# Minibinder design against RimP from *Mycoplasmopsis californica*: which changes help?

The target is ribosome maturation factor RimP from *Mycoplasmopsis californica*.

Target sequence: MLVQLFVIFKGVILNWTAFLKEKFGDVIIEAKESKTDGLFILDITVKYTNLDDIKTITEEINSQVDEKLFEPFDFVSIHSPGTKIDIAINDLDEYIGTDLLIKTHKNEYKTNEFKVKLLSVGDEEITCQWNQKGNIRKINLTKSNISSIKKYFKF

Starting binder, 81 residues: SEERAASKFFLFYPADSPNPLDAMLEWLRSRLPEKFAGKSREEIVEALRKALAEAKASGIRDQEKLRERIVELVSEFLDQQ

The predicted pose of the binder on its target:
Amino acid sequence: MLVQLFVIFKGVILNWTAFLKEKFGDVIIEAKESKTDGLFILDITVKYTNLDDIKTITEEINSQVDEKLFEPFDFVSIHSPGTKIDIAINDLDEYIGTDLLIKTHKNEYKTNEFKVKLLSVGDEEITCQWNQKGNIRKINLTKSNISSIKKYFKF
Amino acid sequence: SEERAASKFFLFYPADSPNPLDAMLEWLRSRLPEKFAGKSREEIVEALRKALAEAKASGIRDQEKLRERIVELVSEFLDQQ
Repeated sequence: MLVQLFVIFKGVILNWTAFLKEKFGDVIIEAKESKTDGLFILDITVKYTNLDDIKTITEEINSQVDEKLFEPFDFVSIHSPGTKIDIAINDLDEYIGTDLLIKTHKNEYKTNEFKVKLLSVGDEEITCQWNQKGNIRKINLTKSNISSIKKYFKF
Repeated sequence: SEERAASKFFLFYPADSPNPLDAMLEWLRSRLPEKFAGKSREEIVEALRKALAEAKASGIRDQEKLRERIVELVSEFLDQQ
């Protein structure tokens, strides 16, 4: 049997990654089904990192895939891959001006998770712009207290 | 079987997110910041579920118009709670 026959059974896609890669090539990194809070979501990761290219591939998927195949899902999500999951603290100078998700070992400002924009990198602290529930602040986070740093895109 | 005039909403964005529902909720919060005040996650998700179902039945095929319609419907359903 052909590989395509194993990925489609009775109008249901069994392997979305294989199905989409066959139609669109290596622009598709991964496609997986997700159920969260009672919603069924098709979650597609594509190689593009800019909005215009992601919009274009979204339109191609919408036009070239039979919409009946999307029926099981409440919506389809199409997005860039993550950059490196973790950013080393010694590499932070390269990320000045970017949005980061920073987790800390011990609480600072009564929390240990920060969605921030990196403003500057000092010897012992970094300075970030933090939206604390609508309150925009400049804060300092202690480098030795940082447990992880990931690139974060606000959409 | 009967034909359905269904539209499928595509959320697209230039970032990775821990999960796609959180990305959808952040997108909606950016459009409706005042409507989310005082609402639980369950209330927002229920409004979203209703909005997605109604938008799907609407026959709107243009994704930009569908996007605007979903925001409008979520706002309306949050007001009805």

Everything below is computed rather than measured: a structure prediction model supplied the structures, and its interface score, not an assay, decided each outcome.

## 1. Phe12→Leu and Tyr13→Leu

The Phe12→Leu, Tyr13→Leu double mutant was predicted to bind the target about as well as the best design so far, here the starting binder, which therefore stayed in place. Both residues sit on the binder's first strand. Phe12 packed against the target's Leu51, Ile54, Lys55, Thr58 and Ile78, and Leu12 kept all of these but Leu51. Tyr13 gave up more: its hydrogen bond to Ser77, a backbone pairing with Ser80 and its packing on Phe155. Leu13 kept His79 and the backbone pairing with Ile78. Leucine is still greasy, which may be why the trade cost so little.

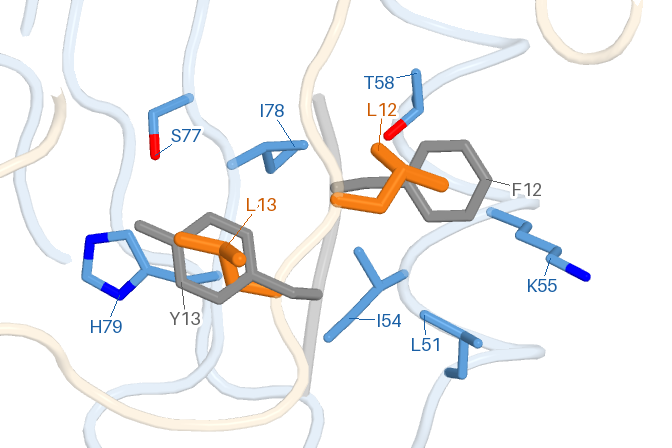
Close-up of Phe12→Leu and Tyr13→Leu, with the old side chains gray, the new ones orange and target residues including Leu51, Ile54, Thr58 and Ile78 blue. Dashes in these pictures mark polar contacts in a single prediction; some don't hold up in repeat predictions, and the text doesn't count them.

## 2. Met24→Tyr and Leu52→Phe

The predicted outcome of Met24→Tyr with Leu52→Phe was a loss of binding to the target, so neither was kept. Position 24 is on the binder's helix 1 and touched the target's Phe75 before and after. Position 52, on helix 2, packed on Asp74 and Phe75, and the new phenylalanine reached Leu39 as well. Elsewhere, the binder's Leu11 lost its contact with Phe75, and Lys8 swapped a hydrogen bond to the backbone of Phe73 for bonds to Asn62. The replaced positions lost nothing themselves, so the contacts do not really explain the result.

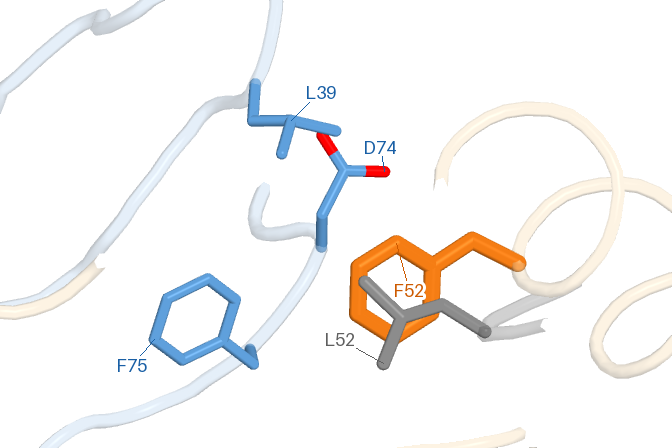
Close-up of Leu52→Phe beside the target's Leu39, Asp74 and Phe75.

## 3. Lys8→Arg and Leu11→Phe

With Lys8→Arg and Leu11→Phe introduced together, the predicted verdict for binding was improvement. Both were carried forward in the new best design so far. Position 8 lies in the loop before the first strand. Lys8 packed on the target's Phe70 and Phe73 and hydrogen-bonded to the backbone of Phe73. Arg8 kept all that, adding a hydrogen bond to the backbone of Phe70 and a salt bridge with Glu71. Phe11, on the strand, made the same contacts as Leu11: packing on Phe75 and backbone pairing with Val76 and Ile78. The new salt bridge is a plausible source of the gain, though the two replacements were not tested apart.

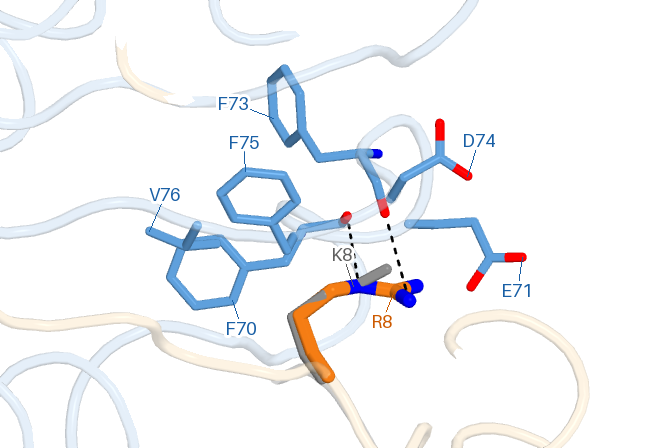
Close-up of Lys8→Arg near the target's Phe70, Glu71 and Phe73.

## 4. Phe9→Met, Phe11→His, Met24→Trp and Arg61→His

Phe9→Met, Phe11→His, Met24→Trp and Arg61→His, taken together against the target, were predicted to be strongly unfavorable, and the best design so far stood. Met9 and Trp24 held the contacts of the residues they replaced, including packing on Phe75. His11 kept its backbone pairing with Val76 and Ile78 but no longer packed on Phe75. His61, in a loop, lost a faint contact with the target's Glu67. Histidine is more polar than phenylalanine, so it may suit the greasy Phe75 less well, but with four changes at once the blame cannot be assigned.

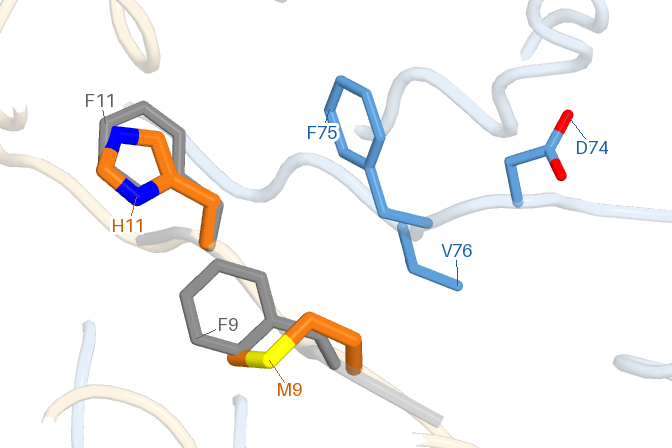
Close-up of Phe9→Met and Phe11→His beside the target's Asp74, Phe75 and Val76.

## 5. Glu3→Trp, Phe12→Leu, Asp16→Glu and Pro20→Ile

The mutant carrying Glu3→Trp, Phe12→Leu, Asp16→Glu and Pro20→Ile was predicted to bind the target far less avidly than the best design so far, and it was dropped. Position 3, near the binder's start, had no steady contact either way. Leu12 kept all five of Phe12's contacts. Glu16, in a loop, exchanged Pro81 for Thr83 while keeping Gly82. Ile20, on helix 1, left the target's Ile41 and Asp43 for Phe75 and Ser77. Arg8 also lost its salt bridge with Glu71, turning to Asn62 and Glu67. None of this clearly accounts for so large a drop.

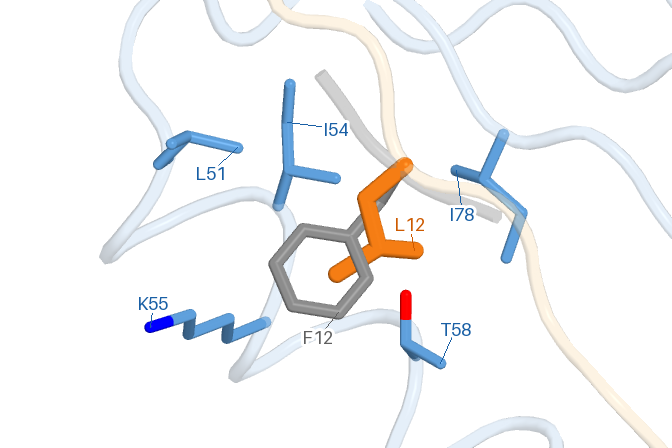
Close-up of Phe12→Leu, the old binder laid onto the new pose, with the target's Leu51, Ile54, Lys55, Thr58 and Ile78.

## 6. Arg4→Pro, Ala15→Ser, Leu52→Tyr and Arg61→Lys

The predicted outcome of Arg4→Pro, Ala15→Ser, Leu52→Tyr and Arg61→Lys was a large loss of binding to the target, and none was kept. Position 4 made no steady contact before or after. Ala15, in the loop after the strand, had backbone hydrogen bonds to the target's His79 and Ser80 and packed on Phe155; Ser15 retained only a backbone bond to Ser80. Tyr52 still met Phe75 but lost Asp74, and Lys61 lost a faint touch on Glu67. The binder's Lys56 also lost its salt bridge with Glu71. The weaker hold around position 15 may have contributed, but nothing isolates it.

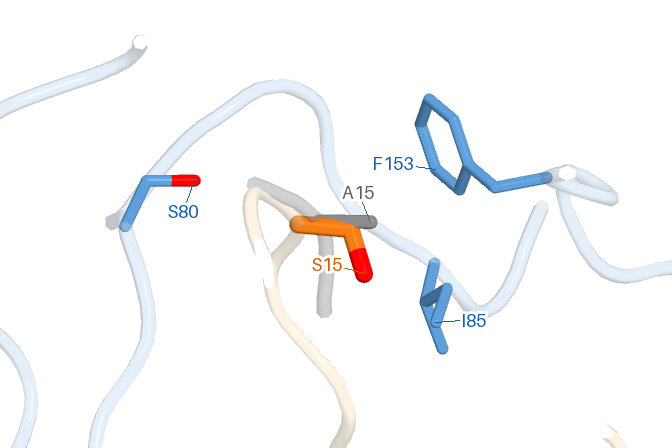
Close-up of Ala15→Ser, the old binder laid onto the new pose, with the target's Ser80, Ile85 and Phe153.

## 7. Phe9→Thr, Ser17→Gly and Arg49→Lys

With Phe9→Thr, Ser17→Gly and Arg49→Lys introduced, the predicted verdict for binding was essentially no change, so the best design so far remained. Thr9 kept both the packing on the target's Phe75 and the backbone pairing with Val76. Position 17, in a loop, had no steady contact in either version. On helix 2, Arg49 had bonded to the backbone of Asp37 and packed on Leu39; Lys49 lost the bond but packed on Gly38 and Leu39. Arg8 lost its contacts with Glu71 and the nearby backbone, while Tyr13 bonded to Ser77 and Pro14 to Ser80. These gains may have offset the losses.

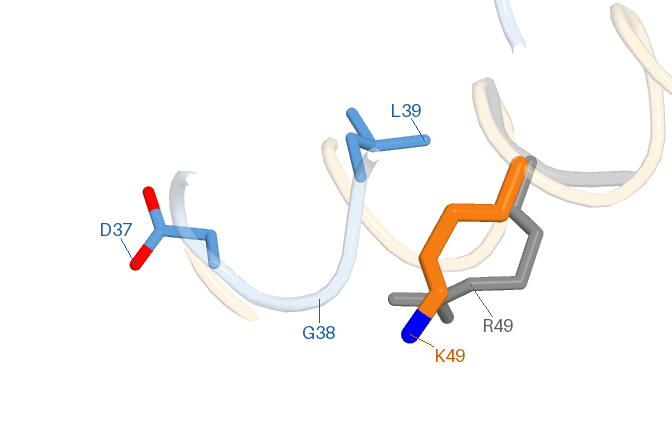
Close-up of Arg49→Lys beside the target's Asp37, Gly38 and Leu39.

## 8. Arg49→Lys and Lys56→Arg

Arg49→Lys with Lys56→Arg, set against the target, was predicted to have no real effect, and neither was adopted. Lys49 again gave up the bond to the backbone of Asp37 and packed on Gly38 and Leu39. Further along helix 2, Lys56 had a salt bridge with the target's Glu71. Arg56 formed one with Asp74 instead, plus a hydrogen bond to the backbone of Phe73. Both replacements preserve positive charge, which may explain the near-even result.

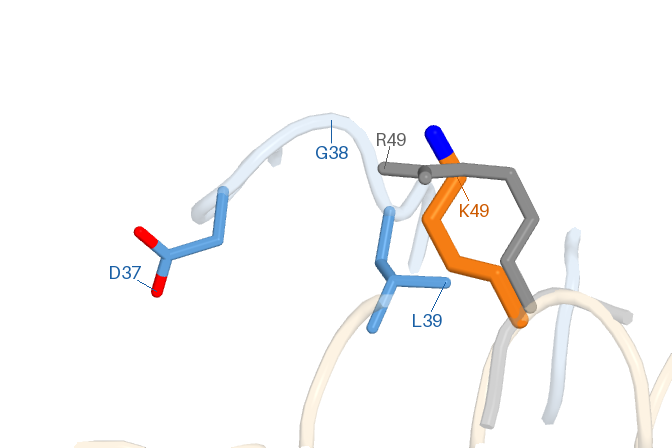
Close-up of Arg49→Lys with the target's Asp37, Gly38 and Leu39, in the setting that also carries Lys56→Arg.

## 9. Arg4→Asn and Tyr13→Phe

The Arg4→Asn, Tyr13→Phe mutant was predicted to bind the target much as the best design so far did, so that design stayed. Position 4 again made no steady contact. Phe13 kept the backbone pairing with Ile78 and the packing on His79, and added a backbone pairing with Ser80 and packing on Phe153 and Phe155. Meanwhile Arg8 moved its salt bridge from Glu71 to Glu67 and lost its bonds to the backbone of Phe70 and Phe73. The extra aromatic contact may simply have balanced that loss.

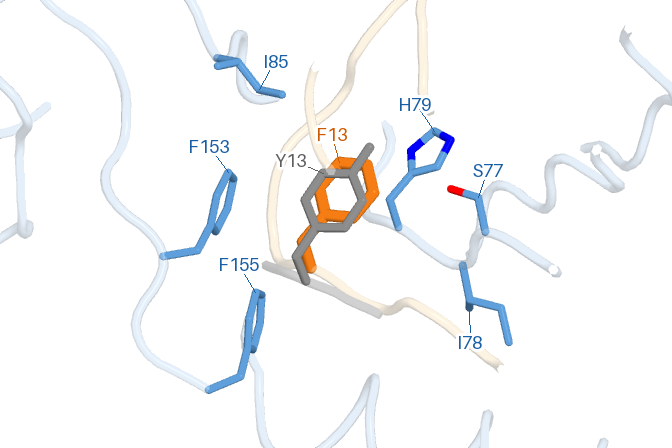
Close-up of Tyr13→Phe, the old binder laid onto the new pose, with target residues including Ile78, His79, Phe153 and Phe155.

## 10. Ser7→Pro, Phe9→Thr, Pro14→Ser and Lys56→Arg

The predicted outcome of Ser7→Pro, Phe9→Thr, Pro14→Ser and Lys56→Arg was a gain in binding to the target, and all four were carried forward. The pose shifted along the strand. Phe11 took the spot at Thr58, Asn62, Phe70, Val76 and Ile78 that Phe10 had filled in the starting design, and Tyr13 took Phe12's old pocket at Leu51, Ile54, Lys55, Thr58 and Ile78. Thr9 bonded to the backbone of Phe70, and Arg56 to that of Phe73. Pro14 had packed on Leu51; Ser14 paired with Ile78 through its backbone. Proline lacks a backbone N–H, so its removal may have eased that pairing, but the gain belongs to the group.

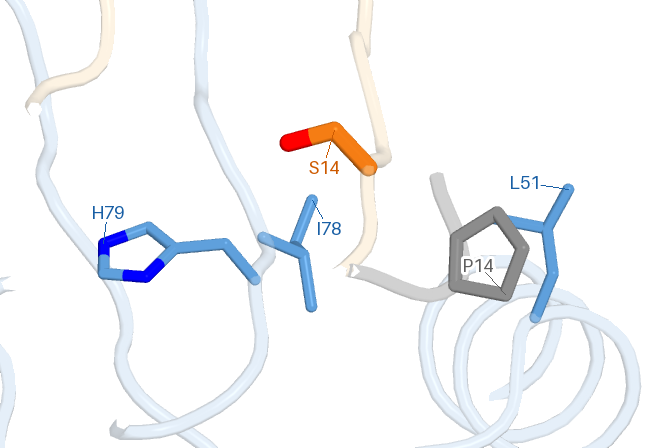
Close-up of Pro14→Ser, the old binder laid onto the new pose, with the target's Leu51, Ile78 and His79.

## 11. Arg8→Lys, Pro18→Glu and Pro20→Asp

With Arg8→Lys, Pro18→Glu and Pro20→Asp introduced, the predicted verdict for binding was little or no change, and none was kept. Lys8 held the target's Asn62 and the salt bridge with Glu67, losing only a bond to the backbone of Asn62. Glu18, in the loop before helix 1, gave up Phe155 for a backbone hydrogen bond to Thr83. Asp20 lost Phe75 and sat near the like-charged Asp43, but hydrogen-bonded to Ser77 and His79. Those new bonds may have paid for the repulsion.

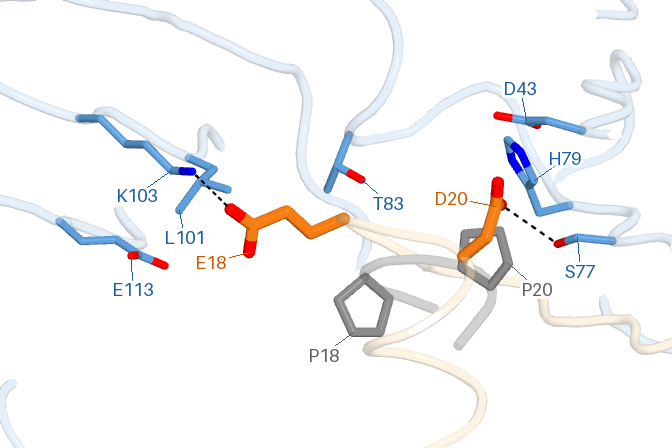
Close-up of Pro18→Glu and Pro20→Asp, with target residues including Asp43, Ser77, His79 and Thr83.

## 12. Ala15→Leu and Pro20→Met

Ala15→Leu with Pro20→Met, set against the target, was predicted to be unfavorable, and the best design so far held. Ala15 had only grazed the target; Leu15 packed on Thr49, Asn50 and Leu51 and made a backbone hydrogen bond to Ser80. Met20 kept Asp43 and Ser77 and gained His79, but lost Ile41 and Phe75. Losing those two greasy partners may have hurt, although the contacts gained at position 15 leave the result only partly explained.

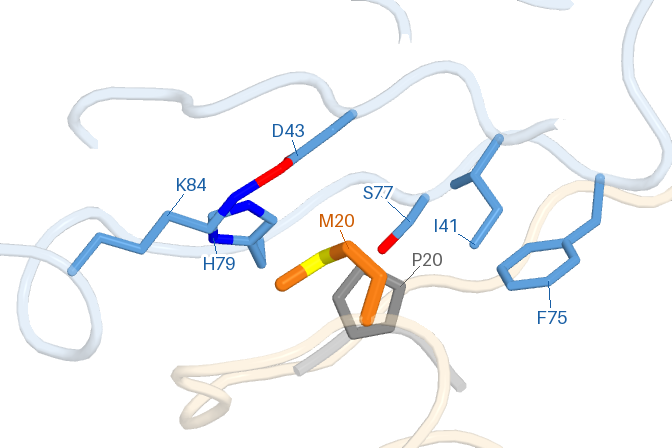
Close-up of Pro20→Met, with target residues including Ile41, Asp43, Phe75, Ser77 and His79.

## 13. Phe11→Met, Pro18→Ser and Pro20→Gln

The Phe11→Met, Pro18→Ser, Pro20→Gln mutant was predicted to bind the target about as the best design so far did, and it was not adopted. Met11 stayed on Thr58, Asn62 and Phe70, gaining Ile61 but losing Val76 and Ile78. Ser18 touched Phe153 instead of Phe155. Gln20 gave up Ile41, Asp43 and Phe75 for packing on His79 and a hydrogen bond to Ser77, which it still packed against. Methionine is also greasy, which may be why the pocket at position 11 tolerated it.

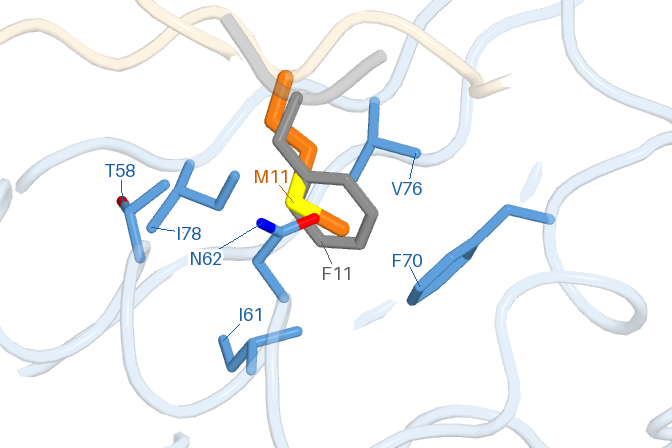
Close-up of Phe11→Met with the target's Thr58, Ile61, Asn62, Phe70, Val76 and Ile78.

## 14. Ala15→Phe and Pro18→Leu

The predicted outcome of Ala15→Phe with Pro18→Leu was no real change in binding to the target, so neither went forward. Phe15 packed on Thr49, Asn50 and Ser80, with a backbone hydrogen bond to Ser80, where Ala15 had made only faint contact. Leu18 traded Phe155 for Lys151 and Phe153. The binder's Asp22 and Glu26, on helix 1, also came to touch Phe153. Why these added contacts brought no predicted benefit is not clear from the structure.

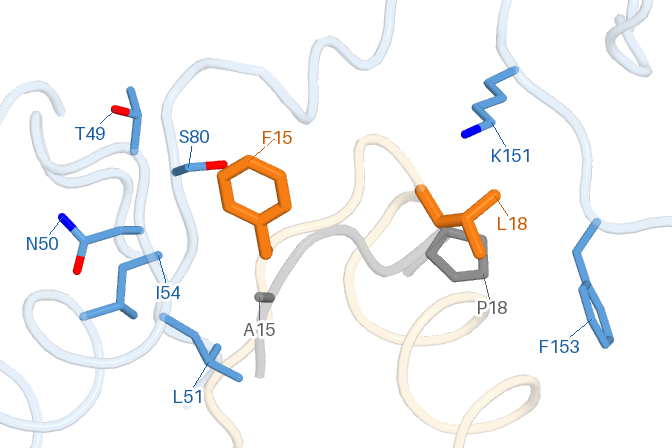
Close-up of Ala15→Phe and Pro18→Leu, with target residues including Thr49, Asn50, Ser80, Lys151 and Phe153.

## 15. Tyr13→Phe, Leu48→Asp, Arg56→Ile and Arg61→Phe

With Tyr13→Phe, Leu48→Asp, Arg56→Ile and Arg61→Phe introduced, the predicted verdict for binding was severe impairment, and all were dropped. Phe13 kept every contact of Tyr13 in the pocket around Leu51 and Ile54. Asp48, on helix 2, still only grazed Leu39. Ile56 lost the hydrogen bond to the backbone of Phe73, and Phe61 lost the salt bridge with Glu67. Removing two positive charges beside an acidic part of the target is a likely contributor, though the four were never separated.

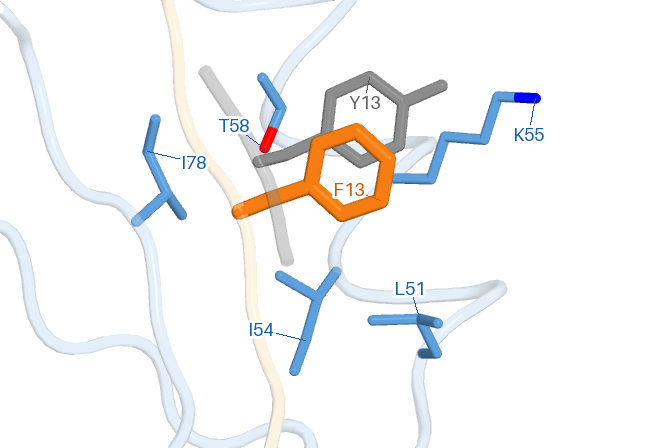
Close-up of Tyr13→Phe with the target's Leu51, Ile54, Lys55, Thr58 and Ile78.

## 16. Thr9→Tyr, Phe11→Val and Phe12→Leu

Thr9→Tyr, Phe11→Val and Phe12→Leu, taken together against the target, were predicted to be strongly unfavorable, and the best design so far survived. The pose shifted again. Tyr9 lost all steady contact, including Thr9's hydrogen bond to the backbone of Phe70. Val11 barely met Val76 and Ile78, and Leu12 lost the backbone pairing with those same two residues. The bulkier Tyr9 may not have fitted where Thr9 did, but the trial cannot show which change moved the strand.

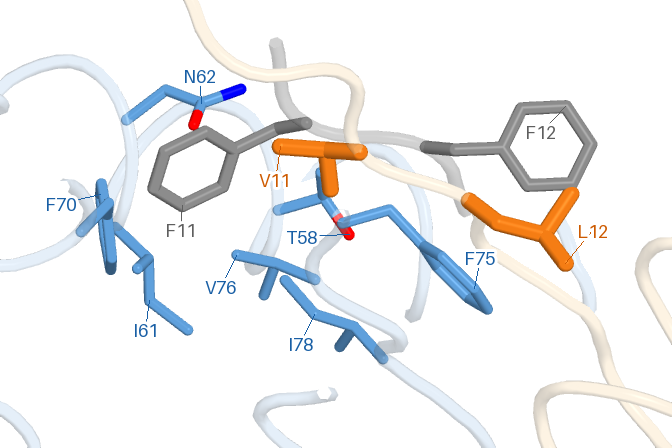
Close-up of Phe11→Val and Phe12→Leu, with target residues including Asn62, Phe70, Val76 and Ile78.

## 17. Phe11→Val, Met24→Leu and Ala57→Tyr

The Phe11→Val, Met24→Leu, Ala57→Tyr mutant was predicted to bind the target more avidly than the best design so far, and all three were carried forward. Val11 kept Asn62, Phe70, Val76 and Ile78, losing only Thr58. Leu24 still packed on Phe75, and position 57, on helix 2, made no steady contact in either form. Pro7 newly touched Glu71, and Leu25 touched Phe155, while Arg8 lost its bond to Asn62. Valine is small, greasy and at home in strands, which may suit position 11 when the strand stays in place.

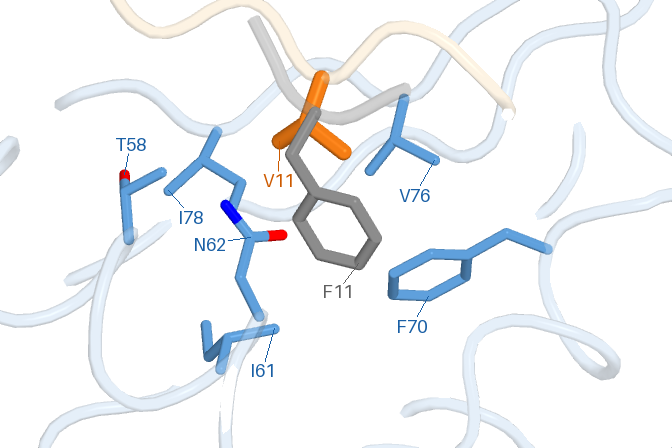
Close-up of Phe11→Val with the target's Thr58, Ile61, Asn62, Phe70, Val76 and Ile78.

## The final design

The overall best is the design from trial 17, predicted to bind far better than the starting binder.

Final sequence: SEERAAPRTFVFYSADSPNPLDALLEWLRSRLPEKFAGKSREEIVEALRKALAEARYSGIRDQEKLRERIVELVSEFLDQQ

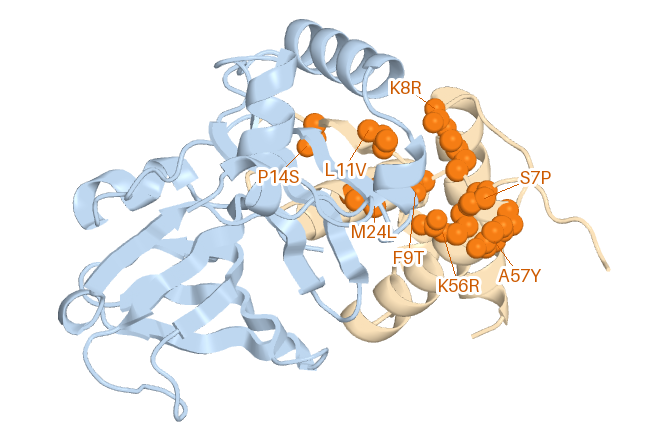
The whole final complex, target pale blue and binder pale orange, with the side chains that differ from the start shown as orange spheres.

## What this target wants from a binder

The predictions favor a binder whose first strand pairs, backbone to backbone, with the target's Val76 and Ile78. In the final design, Phe12 and Ser14 take part in that pairing. Where it was largely lost, in trial 16, the predicted binding collapsed.

Around that strand, greasy side chains carry the interface. Position 13 fills the pocket of Leu51, Ile54, Lys55, Thr58 and Ile78 with an aromatic ring. Position 11 faces Asn62, Phe70, Val76 and Ile78, where valine was in the best design and methionine was tolerated; histidine appeared there only in a failed group, before the strand shifted. Leucines at 21, 24 and 52 gather around Phe75. Small threonine at position 9 looks safer than tyrosine, though never in isolation.

The target's acidic residues favor positive charge opposite them: position 8 near Glu67 and Glu71, position 61 at Glu67, and position 41 at Asp37. Arginine or lysine both served at 8, 49 and 56. Losing the charge at 56 and 61 together coincided with a severe predicted loss.

Extra bulk at position 15 brought no predicted gain, and position 20 did no better with any replacement tried. More contacts alone, then, are a poor guide here; the safer course is to protect the strand pairing, the greasy core and the positive charges.